Side-chain replacements in a minibinder against a bacterial PH domain-containing protein

The target is a bacterial PH domain-containing protein from Synergistota, possibly a single domain of it: MQGKLPEFENLLVSRSGRTTSNYKTATFAAIGIYLIGGTLWRYYSLGITDKVLPNIILGFASFFVLKYQKLVYLSPIGMVKETHTWITHHREVMKWEEIKFITLMHKRVETMVFLERDSLGWKVLFERDQVEDLKRIFKQYIPDIEINEIDR

The starting binder is: GLFGLSDEELYDFTLKLLFEFFIEANDDQFTVIEIDEKDNSPIAKFAKENIKDLPPSRKRKVGDKEYLLYYFYIPAKDDDGLGIMVYLEIPN

Structure prediction before any mutation:
């Protein structure tokens, strides 16, 4: 848990963050143990080699995604995504200078923010009551950016 | 078996769960497509067929070409889906 806190100044937290529920965590753990444990049991006790490799791969994949956490936030450097799994930590940053165009799609309870680069962009969700703060931050760091707003 | 599933059922269930996990982990990206009027690639055909009844959100001029911006969205079940942002060239 401790390695999942942001290392950059967190100006505004996005709704796009996710944490694997305890239910999903337990489900993936059970699957991992069953597939790996069951496959080893069949191999050593019964001499069965059928599907050994697929089951071991699938079991490890289940363990790999076990404690998934994603945090998405605005920082002085840009939009930051931090992803943590059981044994990995990954950080992606879209720097303010990489953003070419911003589109805001306002829905009833949330606003979708599309940050365009060249061919791939980021779609990030914010609450409707965060939009004023969101625009203030955009004006602070990229005051000349073109922002398109859509009500859907 | 685990969760009352046969080994084959559990294998399929696990693949489905992992696939859904990867879709959800990557649902925060969208693709920008600029489509010229005479582009007949499979992607261009797909986009034109799926946005023909949508209103454009804005116009953009790049050099001598004008484009209409269309956003259409492929929703995932309970989460946001993948989006495609299409700039379609306006015929002269």
């Amino acid at each position: 848990m401790q390695g999942k806190l942001p290392e950059f100044e967190n100006l505004l937290v996005s709704r796009s963050g996710r944490t694997t529920s305890n239910y999903k965590t337990a489900t993936f753990a059970a699957i991992g143990i069953y597939l790996i444990g069951g496959t080893l049991w069949r191999y050593y006790s019964l001499g069965i080699t059928d599907k050994v490799l697929p089951n071991i791969i699938l079991g490890f994949a289940s363990f790999f995604v076990l404690k998934y956490q994603k945090l998405v936030y605005l920082s002085p450097i840009g939009m930051v995504k931090e992803t943590h799994t059981w044994i990995t930590h990954h950080r992606e940053v879209m720097k303010w200078e990489e953003i070419k165009f911003i589109t805001l799609m306002h829905k009833r309870v949330e606003t979708m923010v599309f940050l365009e680069r060249d061919s791939l962009g980021w779609k990030v969700l914010f609450e409707r009551d965060q939009v004023e703060d969101l625009k203030r931050i955009f004006k602070q760091y990229i005051p000349d950016i073109e922002i398109n707003e859509i009500d859907r | 078996g685990l969760f009352g599933l046969s080994d084959e059922e559990l294998y399929d269930f696990t693949l489905k769960l992992l696939f859904e996990f990867f879709i959800e982990a990557n649902d925060d990206q969208f693709t920008v497509i600029e489509i010229d009027e005479k582009d007949n690639s499979p992607i261009a055909k797909f986009a034109k067929e799926n946005i023909k009844d949508l209103p454009p959100s804005r116009k953009r001029k790049v050099g001598d070409k004008e484009y209409l911006l269309y956003y259409f969205y492929i929703p995932a079940k309970d989460d946001d889906g993948l989006g495609i942002m299409v700039y379609l060239e306006i015929p002269n």

All structures and binding outcomes here come from computation, and none is measured.

Q: What do p.Asp27Ser, in a binder loop, and p.Ser57Leu, in strand 2, do to the starting design?

A: Predicted affinity increases greatly, and this variant becomes the incumbent, the design that subsequent replacements build on. Position 27 gives up a salt bridge to target Arg18, while Leu57 packs against target Ile150, which serine only grazed. The added hydrophobic contact may outweigh the lost charge pair.

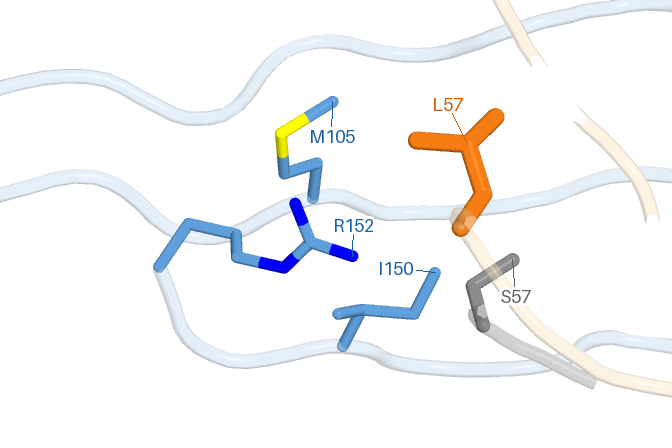
The p.Ser57Leu site, with the old binder superimposed on the new pose, shows the old side chain gray, the new one orange, and target Met105, Ile150 and Arg152 blue. In every panel, a dashed line is a polar contact in that particular model; the text follows the consensus of the predictions, so the two can differ.

Q: How do p.Thr31Ile, in strand 1, and p.Leu57Arg compare with this incumbent?

A: They come out far behind in the prediction. Position 31 stays peripheral, whereas Arg57 loses leucine's contact with target Ile150. A charged side chain probably suits that nonpolar patch poorly.

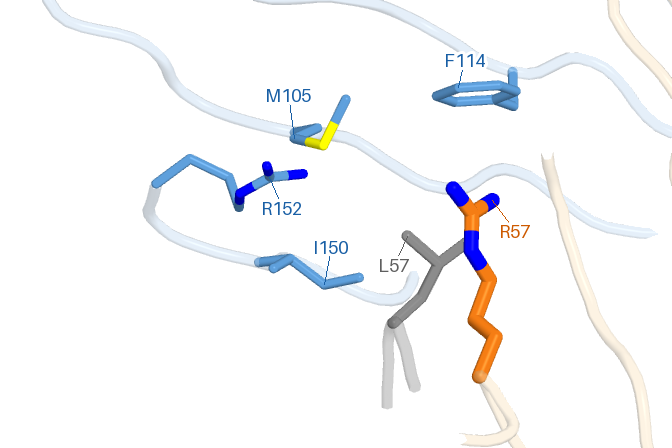
Target Met105, Phe114 and Ile150 are shown with p.Leu57Arg.

Q: What follows from p.Gly1Leu, at the N-terminus, with p.Arg58Lys, in strand 2?

A: Predicted affinity hardly changes, so the incumbent stays. Leu1 finds no lasting contact. Lys58 keeps the hydrogen bond to target Asn148 but drops the salt bridge to target Glu146, suggesting that this bridge is dispensable.

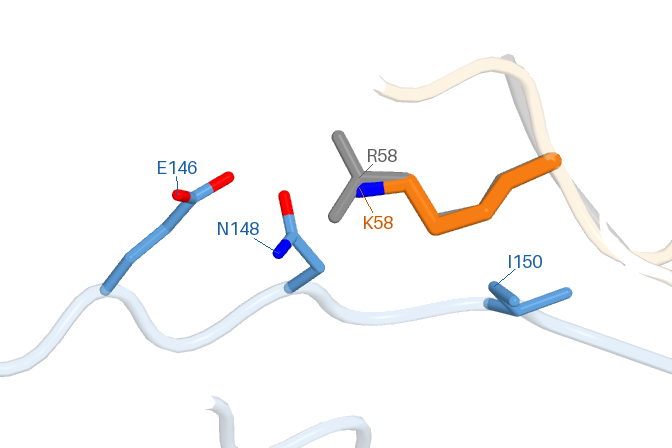
Here p.Arg58Lys appears with target Glu146, Asn148 and Ile150.

Q: What is the effect of p.Asp28Trp, just before strand 1, with p.Arg60Tyr, in strand 2?

A: The modelled interface deteriorates sharply. Binder Asp28 pairs with target Lys70 and Lys81, and binder Arg60 with target Glu116 and Glu146. The aromatic replacements still touch the target, but their packing apparently cannot make up for those salt bridges.

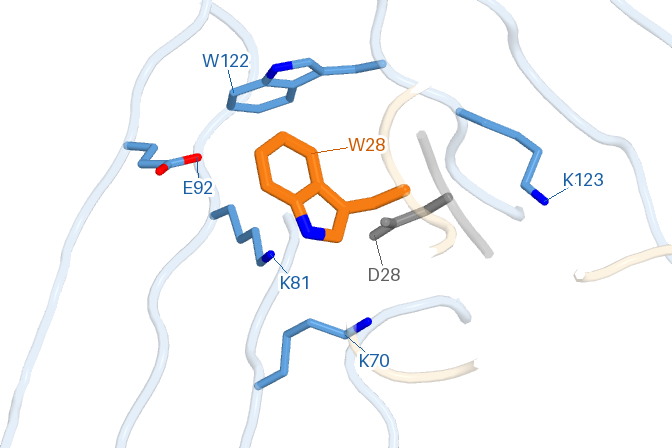
The p.Asp28Trp site is drawn with target Lys70, Lys81 and Trp122.

Q: How does p.Tyr11Phe, in helix 1, fare alongside p.Met85His, in strand 4?

A: The predicted effect is strongly negative. Phe11 retains target Leu58 and adds target Pro54 and Asn55, while position 85 leaves target Phe114 and Glu116 for target Lys123. Losing methionine's flexible, nonpolar contact is a plausible cause, though neither replacement is tested alone.

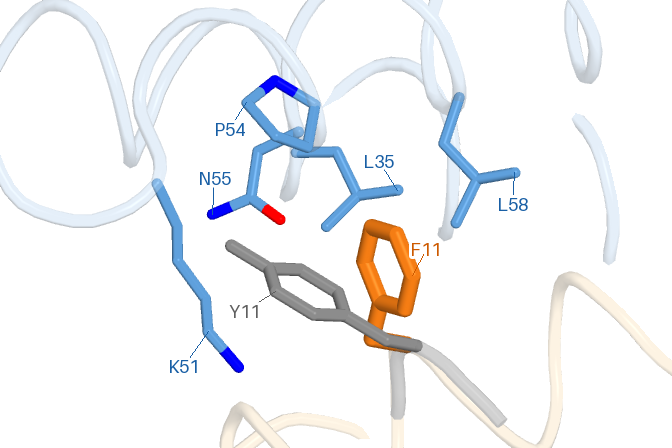
Target Pro54, Asn55 and Leu58 accompany p.Tyr11Phe.

Q: What happens when p.Leu18Phe, in helix 1, is combined with p.Arg60Tyr?

A: Predicted affinity decreases steeply. The variant cannot be placed reliably, so its contacts are unknown. In the incumbent, Leu18 rests against target Phe28, Ala61 and Val65. Both variants bearing Tyr60 do badly, which casts suspicion on the loss of arginine's charge.

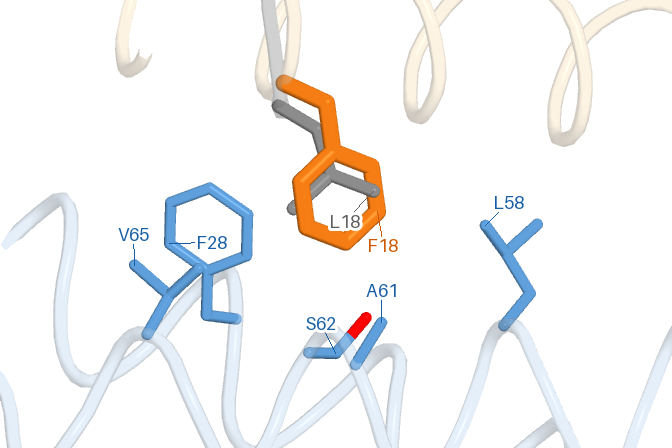
This view shows p.Leu18Phe with target Phe28, Ala61 and Val65.

Q: Where do p.Val32Ile, in strand 1, and p.Arg58Leu leave the design?

A: It comes out ahead in the prediction and becomes the incumbent. Ile32 keeps the backbone hydrogen bond to target Ser119 and also reaches target Glu116 and Leu120. Leu58 gives up arginine's polar bonds, stays against target Asn148 and adds target Ile150. Fuller packing at either site could explain the gain.

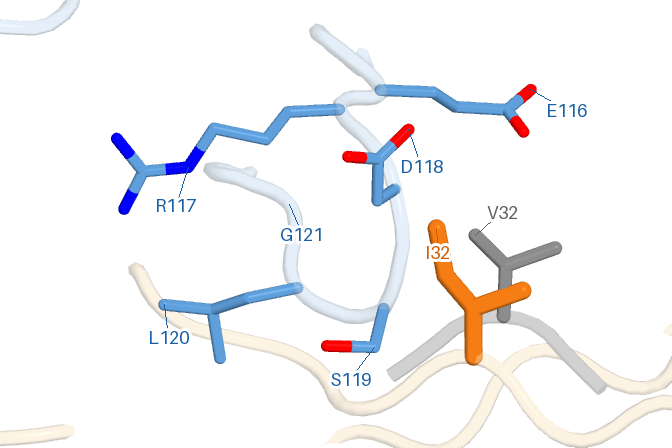
Target Glu116, Ser119 and Leu120 are drawn around p.Val32Ile.

Q: What comes of p.Leu15Phe, in helix 1, with p.Tyr73Glu, in strand 3?

A: The prediction is essentially level, and neither is kept. Phe15 covers target Leu58 as leucine does. Glu73 exchanges tyrosine's hydrogen bond and packing with target Lys123 for a salt bridge, perhaps an even trade.

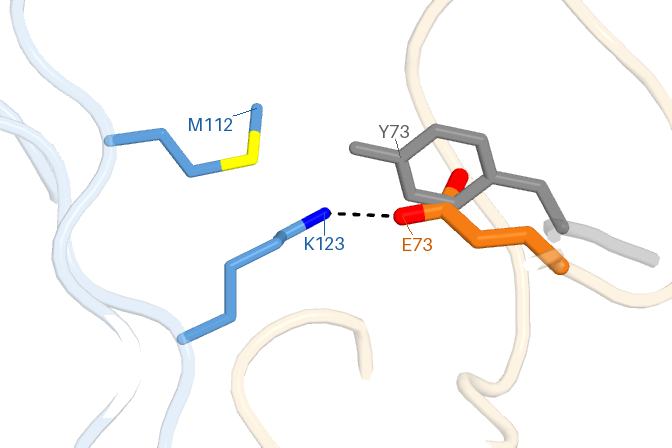
The p.Tyr73Glu site appears with target Met112 and Lys123.

Q: How do the strand 1 neighbours p.Gln29Val and p.Phe30Asp perform?

A: Predicted affinity decreases drastically, and no dependable binding arrangement emerges. The incumbent's Gln29 is marginal, but its Phe30 lies against target Phe114, Glu116 and Gly121 through Lys123. Aspartate would remove that broad contact and bring a like charge near target Glu116, making it the likelier cause.

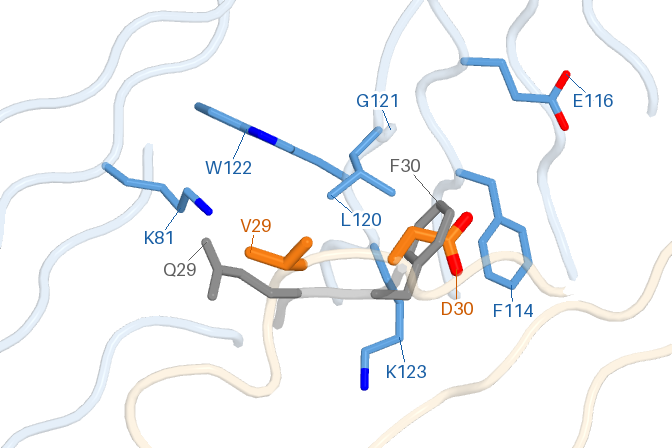
Both p.Phe30Asp and p.Gln29Val are shown with target Phe114, Glu116 and Trp122.

Q: And what of p.Phe30Arg with p.Tyr73Phe?

A: The modelled interface deteriorates severely. Arg30 forms a salt bridge with target Glu116 but loses most of the ring's packing, and the backbone bonds to target Gly121 and Ser119 disappear. Phe73 lacks the hydroxyl that bonds to target Lys123. A new charge pair seems a poor substitute for strand pairing.

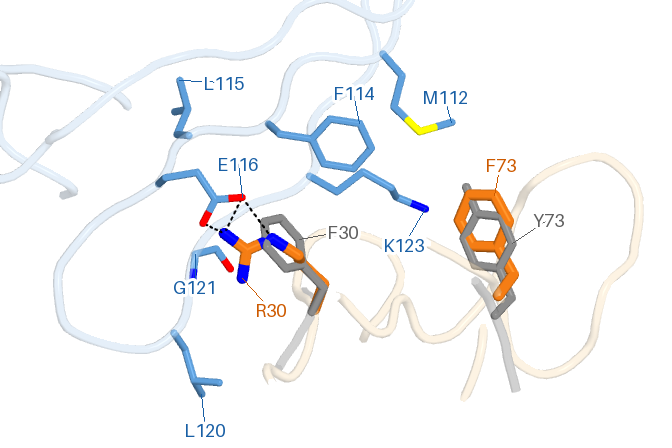
Target Phe114, Glu116, Gly121 and Lys123 appear with p.Phe30Arg and p.Tyr73Phe.

Q: What results from p.Phe13Val, in helix 1, plus p.Val62Leu, in strand 2?

A: The predicted effect is neutral, and the incumbent stands. The smaller Val13 lets go of target Ile31, while the longer Leu62 reaches target Phe101. These changes may cancel, or both may matter little.

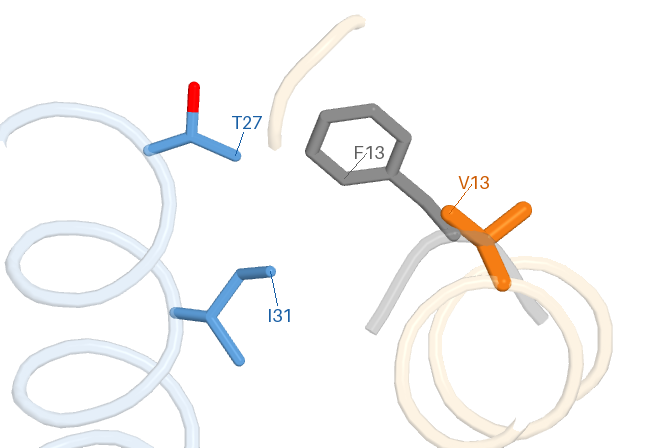
Here p.Phe13Val is drawn with target Thr27 and Ile31.

Q: How does p.Phe21Trp, in helix 1, combine with p.Tyr73Phe?

A: The pair falls far behind in the prediction. Trp21 still meets target Val65 and Tyr68, but the binder shifts, Phe73 disengages, and binder Asp28 loses its backbone bond to target Lys123. Either the bulkier ring or the missing hydroxyl could be responsible.

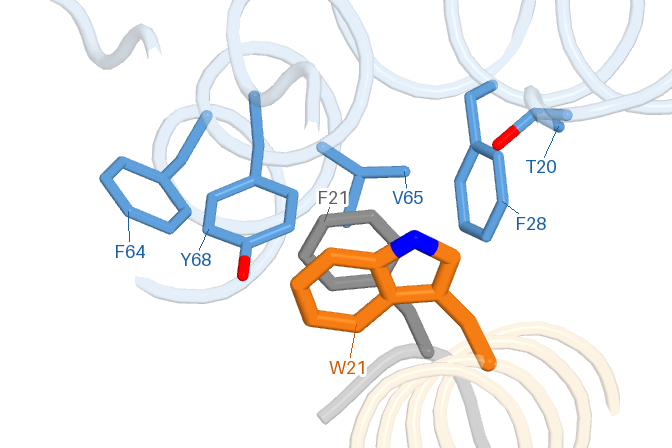
The p.Phe21Trp site is shown with target Phe28, Val65 and Tyr68.

Q: What do p.Phe3Gln, in the N-terminal loop, and p.Ile32Lys do?

A: Their predicted effect is heavily negative, with no trustworthy placement to inspect. The incumbent's Phe3 contacts target Thr27 and Ile31, and its Ile32 lies against target Leu120. Polar replacements plausibly weaken both patches.

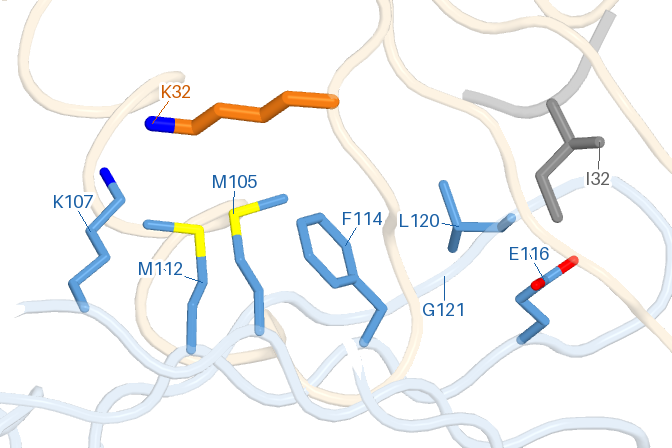
With the variant superimposed on the earlier pose, p.Ile32Lys appears beside target Phe114, Glu116 and Leu120.

Q: What about p.Phe3Trp with p.Glu8Val, in helix 1?

A: Predicted affinity holds roughly steady, and neither is adopted. Trp3 preserves phenylalanine's contacts and adds target Ala30, so another aromatic ring seems acceptable. Position 8 loses only a glancing contact with target Lys51.

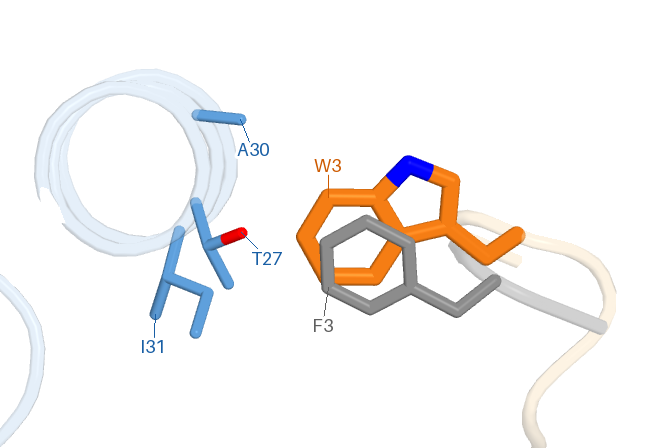
Target Thr27, Ala30 and Ile31 are shown with p.Phe3Trp.

Q: How does the design respond to p.Leu2Tyr, in the N-terminal loop, and p.Arg60Asp?

A: The modelled interface deteriorates greatly. Tyr2 loses leucine's packing against target Ala30, Ile31 and Tyr34. Asp60 forfeits the salt bridge to target Glu116 and sits near target Glu146, where repulsion is likely. This fits the Tyr60 results, although position 2 may share the blame.

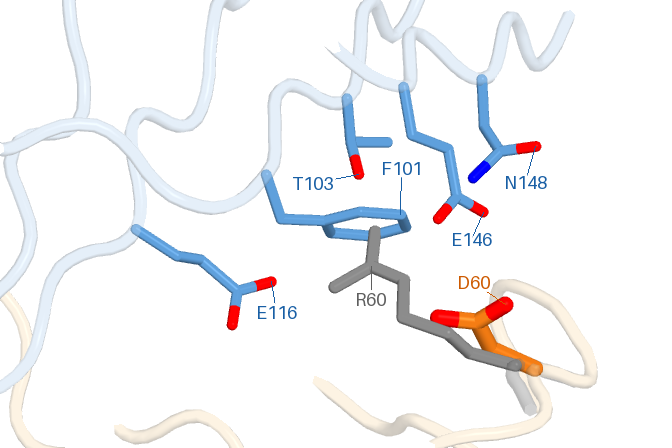
This view shows p.Arg60Asp with target Phe101, Glu116 and Glu146.

Q: What is the outcome of p.Leu2Phe with p.Leu18Phe?

A: The variant roughly ties in the prediction and is set aside. Both rings keep the leucines' contacts, and Phe18 adds target Ser62, but binder Phe3 and Leu15 lose packing. Tolerance of Phe18 here points further toward Tyr60 as the problem in their earlier pairing.

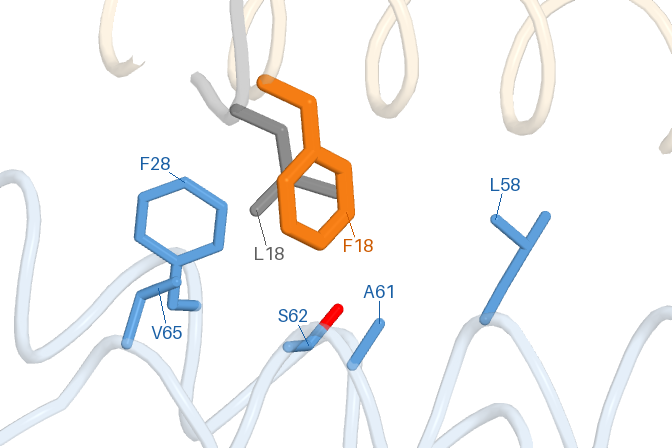
Target Phe28, Ala61, Ser62 and Val65 accompany p.Leu18Phe.

Q: How do p.Asp28Ala and p.Phe30Trp fare together?

A: Predicted affinity decreases by a wide margin. Trp30 retains phenylalanine's contacts and adds a hydrogen bond to the backbone of target Trp122. Ala28 keeps its backbone bond but loses the salt bridges to target Lys70 and Lys81. As with Trp28, the missing carboxylate is a likely cause, though not an isolated one.

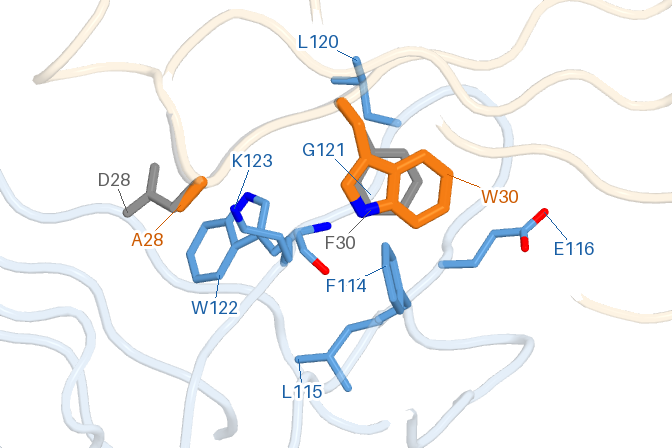
Both p.Phe30Trp and p.Asp28Ala appear with target Phe114, Trp122 and Lys123.

Q: What happens with p.Leu15Phe and p.Ala25Ile, both in helix 1?

A: The modelled interface is about as good as before, so the incumbent remains. Phe15 stays on target Leu58, and Ile25 on target Tyr68 with an added backbone hydrogen bond to target Lys70. Extra bulk seems tolerated here without being rewarded.

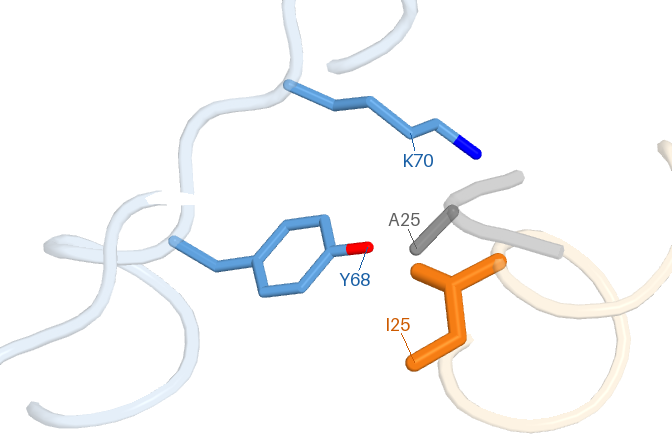
The p.Ala25Ile site is drawn with target Tyr68 and Lys70.

The best design overall, far ahead of the start in the prediction, carries p.Asp27Ser, p.Val32Ile, p.Ser57Leu and p.Arg58Leu: GLFGLSDEELYDFTLKLLFEFFIEANSDQFTIIEIDEKDNSPIAKFAKENIKDLPPLLKRKVGDKEYLLYYFYIPAKDDDGLGIMVYLEIPN

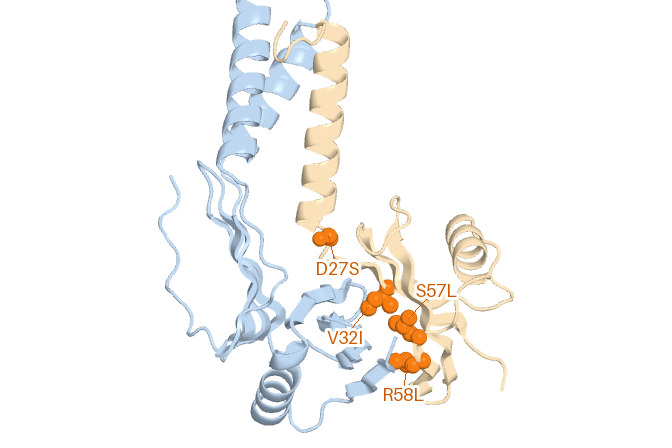
The whole final complex shows the target pale blue, the binder pale orange, and side chains that differ from the start as orange spheres.

Because the replacements come in pairs, preferences at single positions are inferences. The predictions favor a binder strand that pairs with target Ser119 and Gly121, with an aromatic ring at position 30 and a branched hydrophobic residue at 32. They favor leucines at binder positions 57 and 58 against target Ile150, and a nonpolar face, including binder Leu2, Phe3, Leu18 and Phe21, against the target's helices. Methionine at binder position 85 appears to suit target Phe114.

Around this packing, the predictions favor binder Asp28 facing target Lys70 and Lys81, binder Arg60 facing target Glu116, and a side chain at 73 that can bond to target Lys123. They disfavor removing the charges at 28 and 60 or placing charge at 30, 32 or 57. Enlarging side chains along the binder's helix brings no clear predicted gain, and at position 21 it may displace the binder.